Mutational analysis of a minibinder against a DUF3347 protein

The target is a DUF3347 domain-containing protein from Spirosomataceae, possibly represented here by a single domain. Its site lies near the C-terminus of the sequence and consists mainly of loops bearing nonpolar residues and lysines.

Target sequence: MKKTIVFAFALLISGVTFAQHEGHNMAAMGVTPVLTAYFKVKNALVASDAKAAASEAKVLSAALKKAGKIVGADAQKSADAIAKASSIDTQRGLLGPLTAAVYAAAKTTKSDSPVYYDFCPMANDNKGGYWLSEKKEIANPYFGDAMLKCGKVKETL

Starting design, a helical minibinder of 67 residues: MLEKMLEAVARYADTLSTDDETFDIQYDQMEEYFFRQNGLNEEERREYRRIFDRIRRILRRIKRAEQ

In silico complex, binder last:
Amino acid sequence: MKKTIVFAFALLISGVTFAQHEGHNMAAMGVTPVLTAYFKVKNALVASDAKAAASEAKVLSAALKKAGKIVGADAQKSADAIAKASSIDTQRGLLGPLTAAVYAAAKTTKSDSPVYYDFCPMANDNKGGYWLSEKKEIANPYFGDAMLKCGKVKETL
Amino acid sequence: MLEKMLEAVARYADTLSTDDETFDIQYDQMEEYFFRQNGLNEEERREYRRIFDRIRRILRRIKRAEQ
């Protein structure tokens, strides 16, 4: 009787640990492709390249579908809208909502490389704007060359 | 106009770098953006640049102290 109880308890502990480990792996696998595609959209906006931003937003949209519920639905809406837009100003207005959703997912899932969470107080008509970057150096996607260095790293993920 | 300038500087102050070179790039870009957004003529730009320069010296000292 005592050996049977201990064996059943050990199986329950192993099952719980295994399930938790699989959950973390699935989240990491989904978030990394989303971040990779997000950075390409952001970098197109730094370059003031609306065509590249739209093209990369299609790639991001596909990565978001594969990620499922790991990233909130608002990211999908923002990525699809960026992909359809022809105006850089429209695309830049959607970067904030997109960033917020990707940031929430990235914050809960550690990546192998640092991700910088940047802020410019002058973006979006002085309402402020966040973005994520793969590089510590500030390159502002809301202004491009007009105020390329407007920003500060607020958090390193 | 002066109030708008002070509001812009106050908004940006926390973002300014503790590195002198980066600080100057950021401050120059903010100053030029302010001039363009408010349509300042050349005489107004000269007048406000003198005020921006005095504030720059104060803010540089503050940011260096954060290093």

All structures and binding effects described here are computed, not measured. Residues numbered above 100 belong to the target, and all others mentioned belong to the binder. Each trial mutates the best design so far, called the reference, and is compared with it. Mutations carry forward only when a trial becomes the reference.

1. Y12F and T15N in helix 1 are combined with N38Q in helix 2. Tyr12 rests against target Pro121, Met122 and Cys150, and Thr15 against Pro121, Gly151 and Lys152, while Asn38 has no stable contact. Predicted affinity decreases. The mutant cannot be placed reliably on the target, so contacts do not identify the cause.

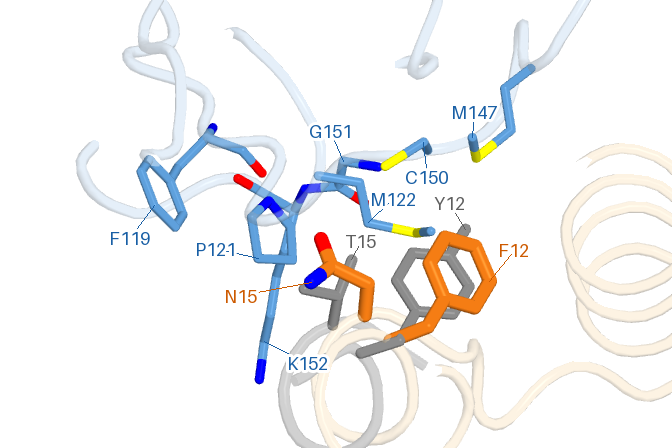
T15N and Y12F are shown near target Pro121, Met122, Cys150 and Lys152, with old side chains gray, new ones orange and target residues blue. In every panel, a dashed line is a polar contact in that particular model; only those that persist from model to model count as bonds in the text.

2. T15D puts an acid where Thr15 meets Pro121, Gly151 and Lys152, while N38Q and A65R alter positions outside the interface. The calculation strongly disfavors this set. No dependable binding geometry emerges. A carboxylate may be costly to bury against proline and glycine, although its effect is not isolated.

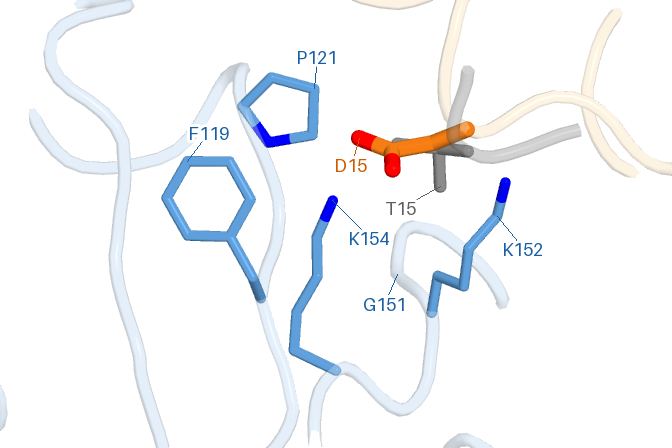
T15D is shown with target Pro121, Gly151 and Lys152.

3. T15F, Q29E and R36K are made together. Thr15 touches Pro121, Gly151 and Lys152; in helix 2, Gln29 touches Met147 and hydrogen-bonds to the Lys149 backbone, and Arg36 grazes Ala146. Predicted affinity increases, and this design becomes the reference. Phe15 adds contact with Phe119, while Glu29 lies against Met147, Leu148 and Lys149 and hydrogen-bonds to the backbone of the latter two. Lys36 has no lasting contact, Tyr12 leaves Pro121, and Asp14 loses its salt bridge to Lys152. Fuller engagement of the target loop plausibly helps, but no single mutation can be credited.

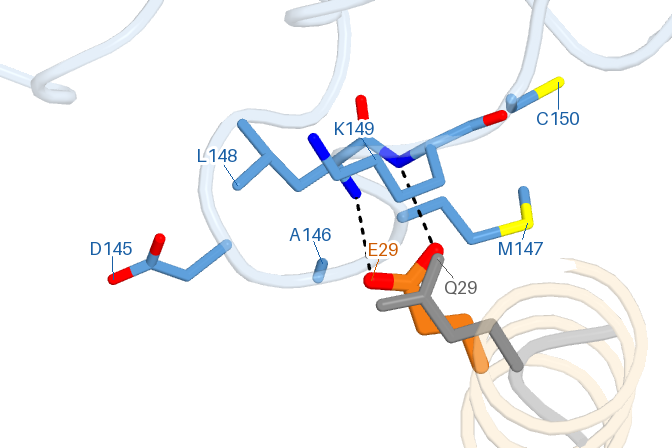
Q29E is shown beside the target segment from Asp145 to Cys150.

4. E29W replaces the glutamate that contacts Met147 and bonds to the Leu148 and Lys149 backbone. The mutant scores far below the reference. Its placement is uncertain, probably because a bulky indole cannot reproduce the carboxylate's hydrogen bonds in the same space.

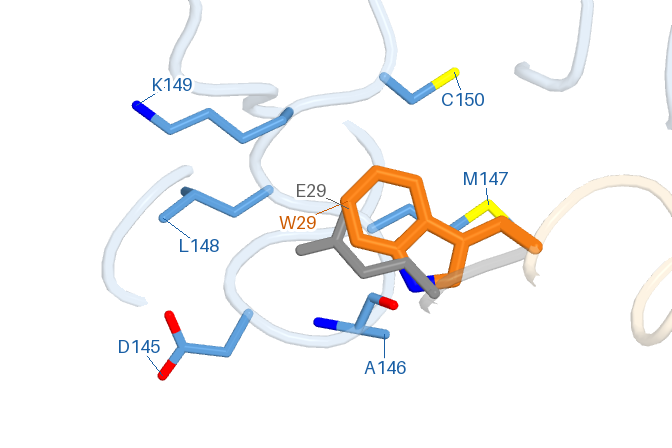
E29W is shown with target Met147, Leu148 and Lys149.

5. A10S and F23A, at positions without sustained target contact, accompany F15T, which removes the ring touching Phe119, Pro121, Gly151 and Lys152. Predicted affinity is much lower. Thr15 keeps these partners except Phe119, and Tyr12 gains Met147. Such modest changes explain little; serine's weaker helix preference or the loss of Phe23 could instead disturb the binder's own fold.

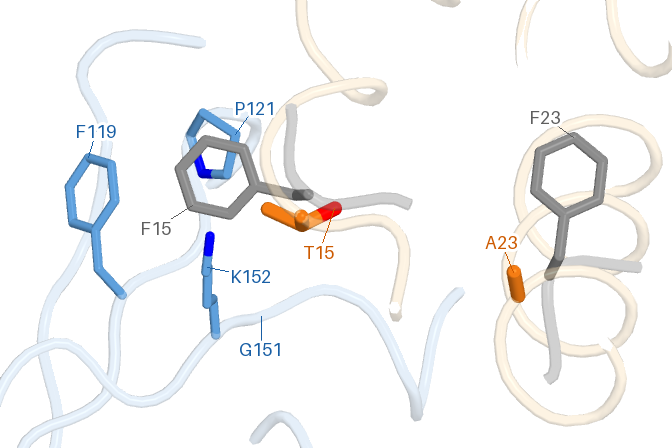
F15T and F23A are shown with target Phe119, Pro121, Gly151 and Lys152.

6. A8M lengthens a helix 1 side chain that only brushes Met122. The mutation is predicted to improve binding and joins the reference. Met8 now packs against Met122, suggesting that its flexible nonpolar chain covers surface that alanine can hardly reach.

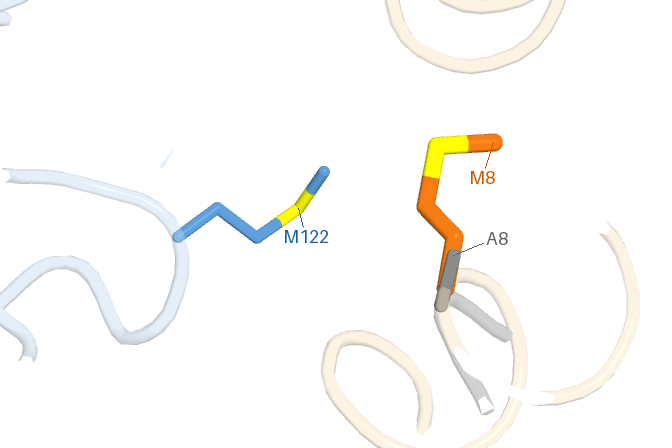
A8M is shown next to target Met122.

7. M8I, Y12L and F15W alter the contact face of helix 1. Met8 touches Met122, Tyr12 touches Met122 and Cys150 and here bonds to the Lys149 backbone, and Phe15 covers Phe119, Pro121, Gly151 and Lys152. Predicted affinity decreases sharply. Ile8 retains Met122, which Tyr33 also gains, but Leu12 trades Cys150 and the hydrogen bond for Pro121. Trp15 trades Gly151 for Lys154, and Asp14 loses its backbone hydrogen bond to Lys152. Together, the mutations may loosen the fit along target residues 149 to 152.

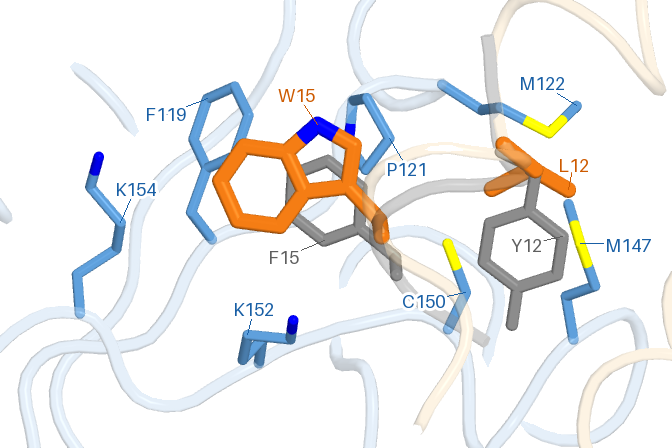
F15W and Y12L are shown with target Phe119, Pro121, Met122, Cys150 and Lys154.

8. Y33M replaces a helix 2 ring lying on Phe143 and Met147. The calculation disfavors the change. Met33 keeps both partners and adds Ala146, but Glu29 no longer packs against Leu148. A rigid aromatic ring may support this nonpolar patch better than a flexible chain does.

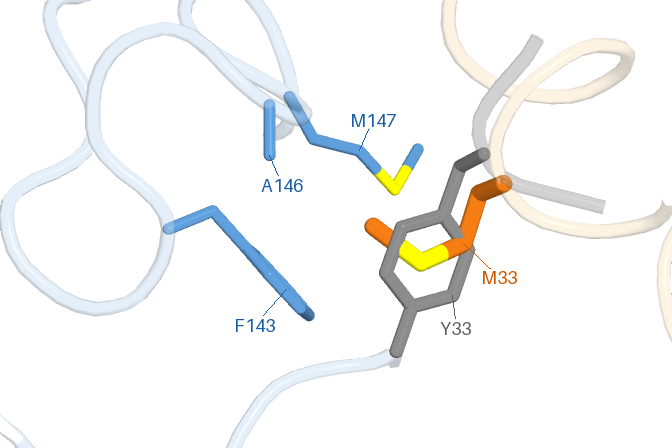
Y33M is shown with target Phe143, Ala146 and Met147.

9. Y12F removes the hydroxyl from a residue contacting Met122, Cys150 and the Lys149 backbone, E29Q neutralizes the partner of Met147, Leu148 and Lys149, and E47R reverses a charge outside the interface. The combination is predicted to impair binding severely. No reliable complex results. Altering both hydrogen-bonding groups at once may be responsible, but the contributions cannot be separated.

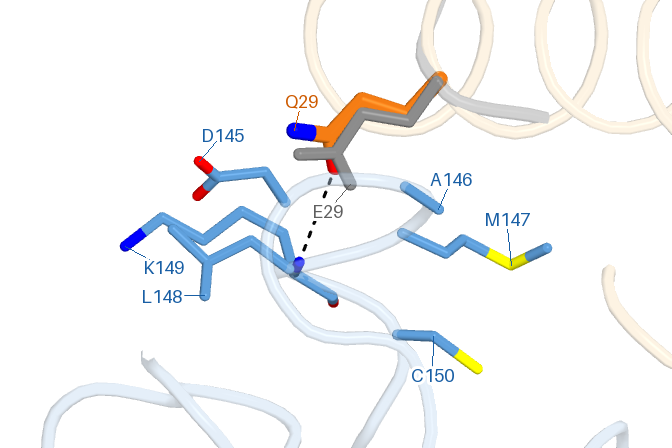
E29Q is shown beside target Met147, Leu148 and Lys149.

10. F15W, now alone, enlarges the ring facing Phe119, Pro121, Gly151 and Lys152. Predicted affinity is lower. Trp15 keeps all but Gly151, which suggests that the indole is too large to sit close to the target backbone there.

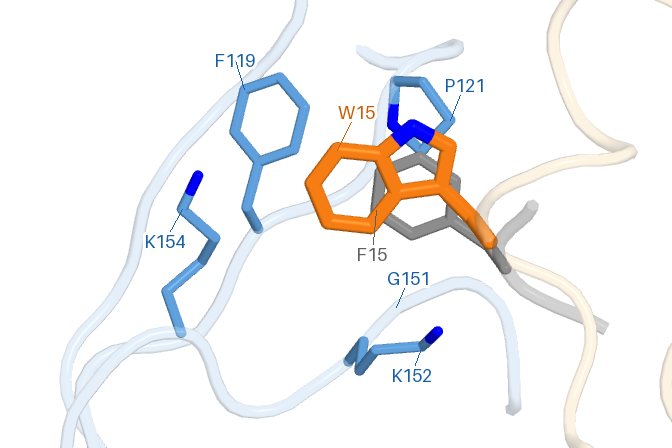
F15W is shown with target Phe119, Pro121, Gly151 and Lys152.

11. E29W recurs with Met8 present, again replacing the side chain held against Met147, Leu148 and Lys149. It is strongly disfavored by the calculation. As in trial 4, the binder finds no well-defined position, consistent with a loop that needs a slimmer hydrogen-bond acceptor.

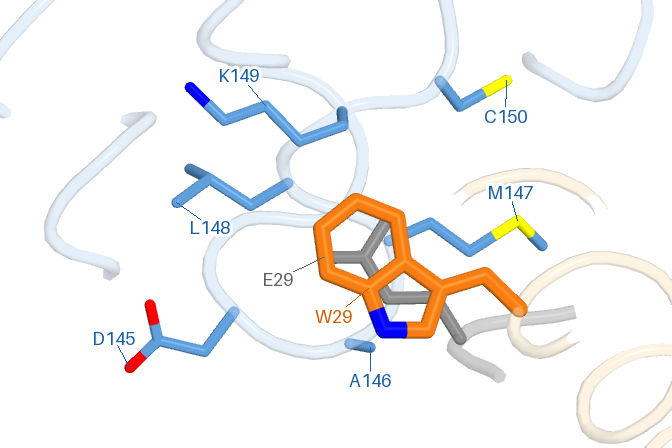
E29W is shown against target residues Asp145 through Cys150.

12. R11N shortens a helix 1 residue that lies along Pro121, Met122 and Asn126. A large decrease in predicted affinity follows. Asn11 forms a hydrogen bond to the Pro121 backbone but loses the packing, while Tyr12 gains Pro121 and Phe15 loses Gly151. Arginine probably contributes through its long chain, whose coverage a new hydrogen bond does not replace.

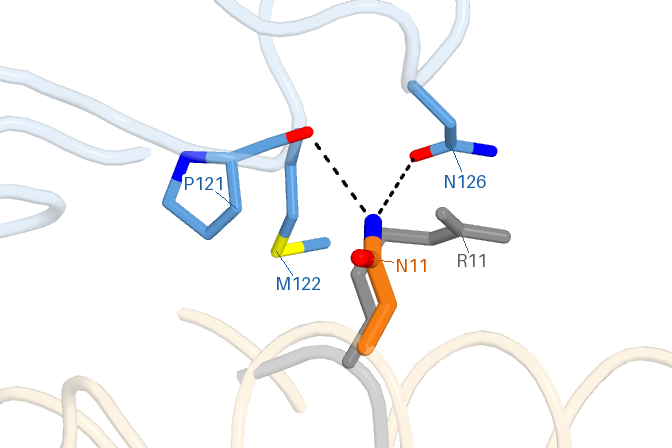
R11N is shown with target Pro121, Met122 and Asn126.

13. A10E and I62R introduce charges at noncontacting positions, and F15T replaces the ring on Phe119, Pro121, Gly151 and Lys152. This design scores above the reference and replaces it. Thr15 touches only Pro121 and Gly151, and Asp14 regains its salt bridge to Lys152. The smaller residue may leave room for that pairing. However, F15T does not restore it in trial 5, so the accompanying mutations appear to matter.

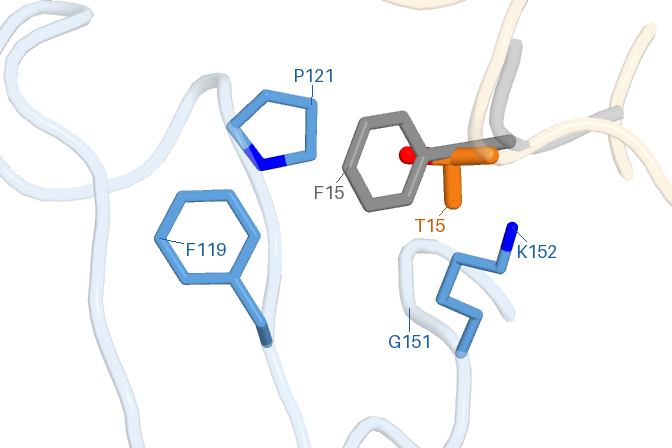
F15T is shown near target Phe119, Pro121, Gly151 and Lys152.

14. E29Q alone substitutes an amide for the carboxylate that engages Met147, Leu148 and Lys149. Predicted affinity is lower than the reference's. Gln29 preserves the backbone hydrogen bonds but loses packing against Leu148. A charged acceptor likely suits these backbone amides and the nearby lysine better, which supports a role for Q29E in trial 3.

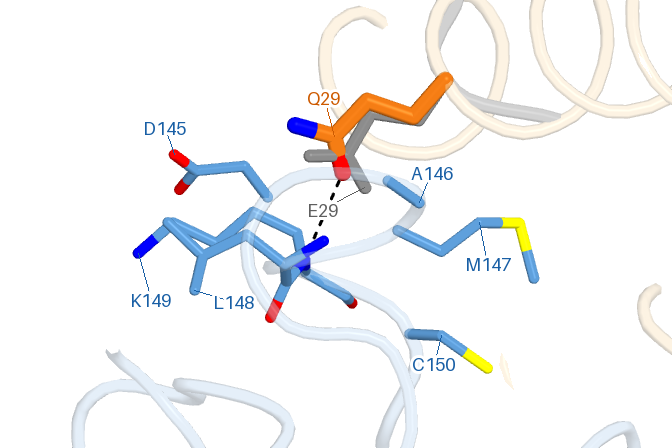
E29Q is shown with the target loop around Leu148 and Lys149.

15. D14L, Q26F and E29M make polar positions nonpolar. Asp14 holds Lys152 through a salt bridge and a backbone hydrogen bond, Gln26 touches Lys149 and bonds to its backbone, and Glu29 bonds to the Leu148 and Lys149 backbone. The variant scores far below the reference. Its modelled placement is unreliable, but the likely cost is leaving target polar groups without side-chain partners.

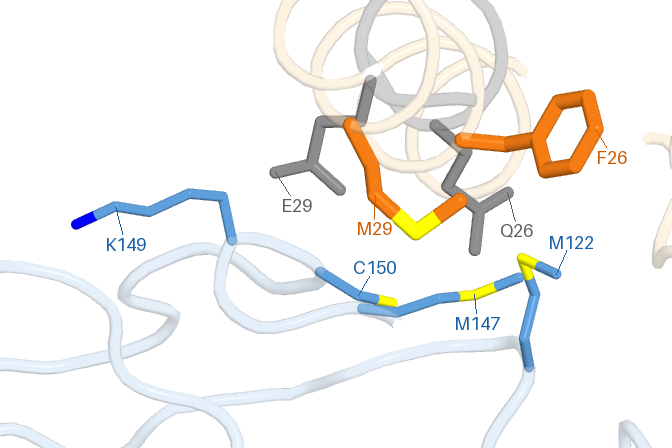
E29M and Q26F are shown near target Met122, Met147, Lys149 and Cys150, with the old binder superimposed on the new pose.

16. Y12M, T15F and E21R are combined. Tyr12 contacts Met122 and Cys150, Thr15 contacts Pro121 and Gly151, and Glu21 has no persistent target partner. The set is predicted to impair binding. Met12 adds Pro121, Phe15 exchanges Gly151 for Phe119 and Lys152, and the Asp14 salt bridge disappears again. Phenylalanine may compete with Asp14 for Lys152, though the other mutations could also contribute.

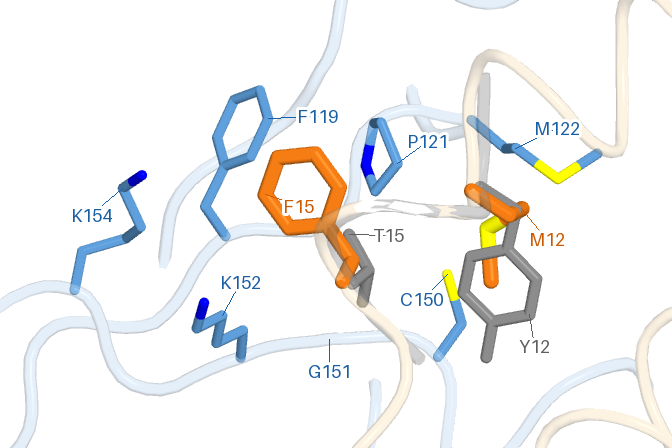
Y12M and T15F are shown with target Phe119, Pro121, Met122, Cys150 and Lys152.

The best design overall comes from trial 13, with predicted affinity much higher than that of the start. It carries A8M, A10E, Q29E, R36K and I62R, with position 15 back at threonine, and its interface is modelled with confidence.

Final sequence: MLEKMLEMVERYADTLSTDDETFDIQYDEMEEYFFKQNGLNEEERREYRRIFDRIRRILRRRKRAEQ

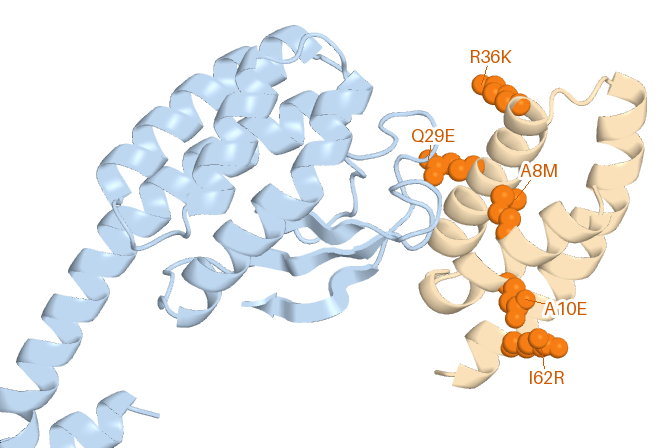
The final complex is shown with the target pale blue, the binder pale orange and side chains that differ from the start as orange spheres.

The predictions favor a binder that covers the target's nonpolar loop residues while hydrogen-bonding to its exposed backbone. On helix 1, this means a long nonpolar Met8 against Met122, an extended Arg11 across Pro121, Met122 and Asn126, and an acidic Asp14 beside Lys152. Tyr12 covers Met122 and Cys150, although neither it nor Asp14 is tested alone. Position 15 accommodates threonine or phenylalanine depending on context, and threonine is compatible with the Asp14 salt bridge.

On helix 2, the clearest computed preference is glutamate at position 29, facing the Leu148 and Lys149 backbone. Ile25 and the polar Gln26 also engage Lys149, and aromatic Tyr33 covers Phe143 and Met147. The calculation disfavors tryptophan at 15 or 29, asparagine at 11, glutamine at 29, methionine at 33, and the joint replacement of the polar residues at 14, 26 and 29 with nonpolar ones.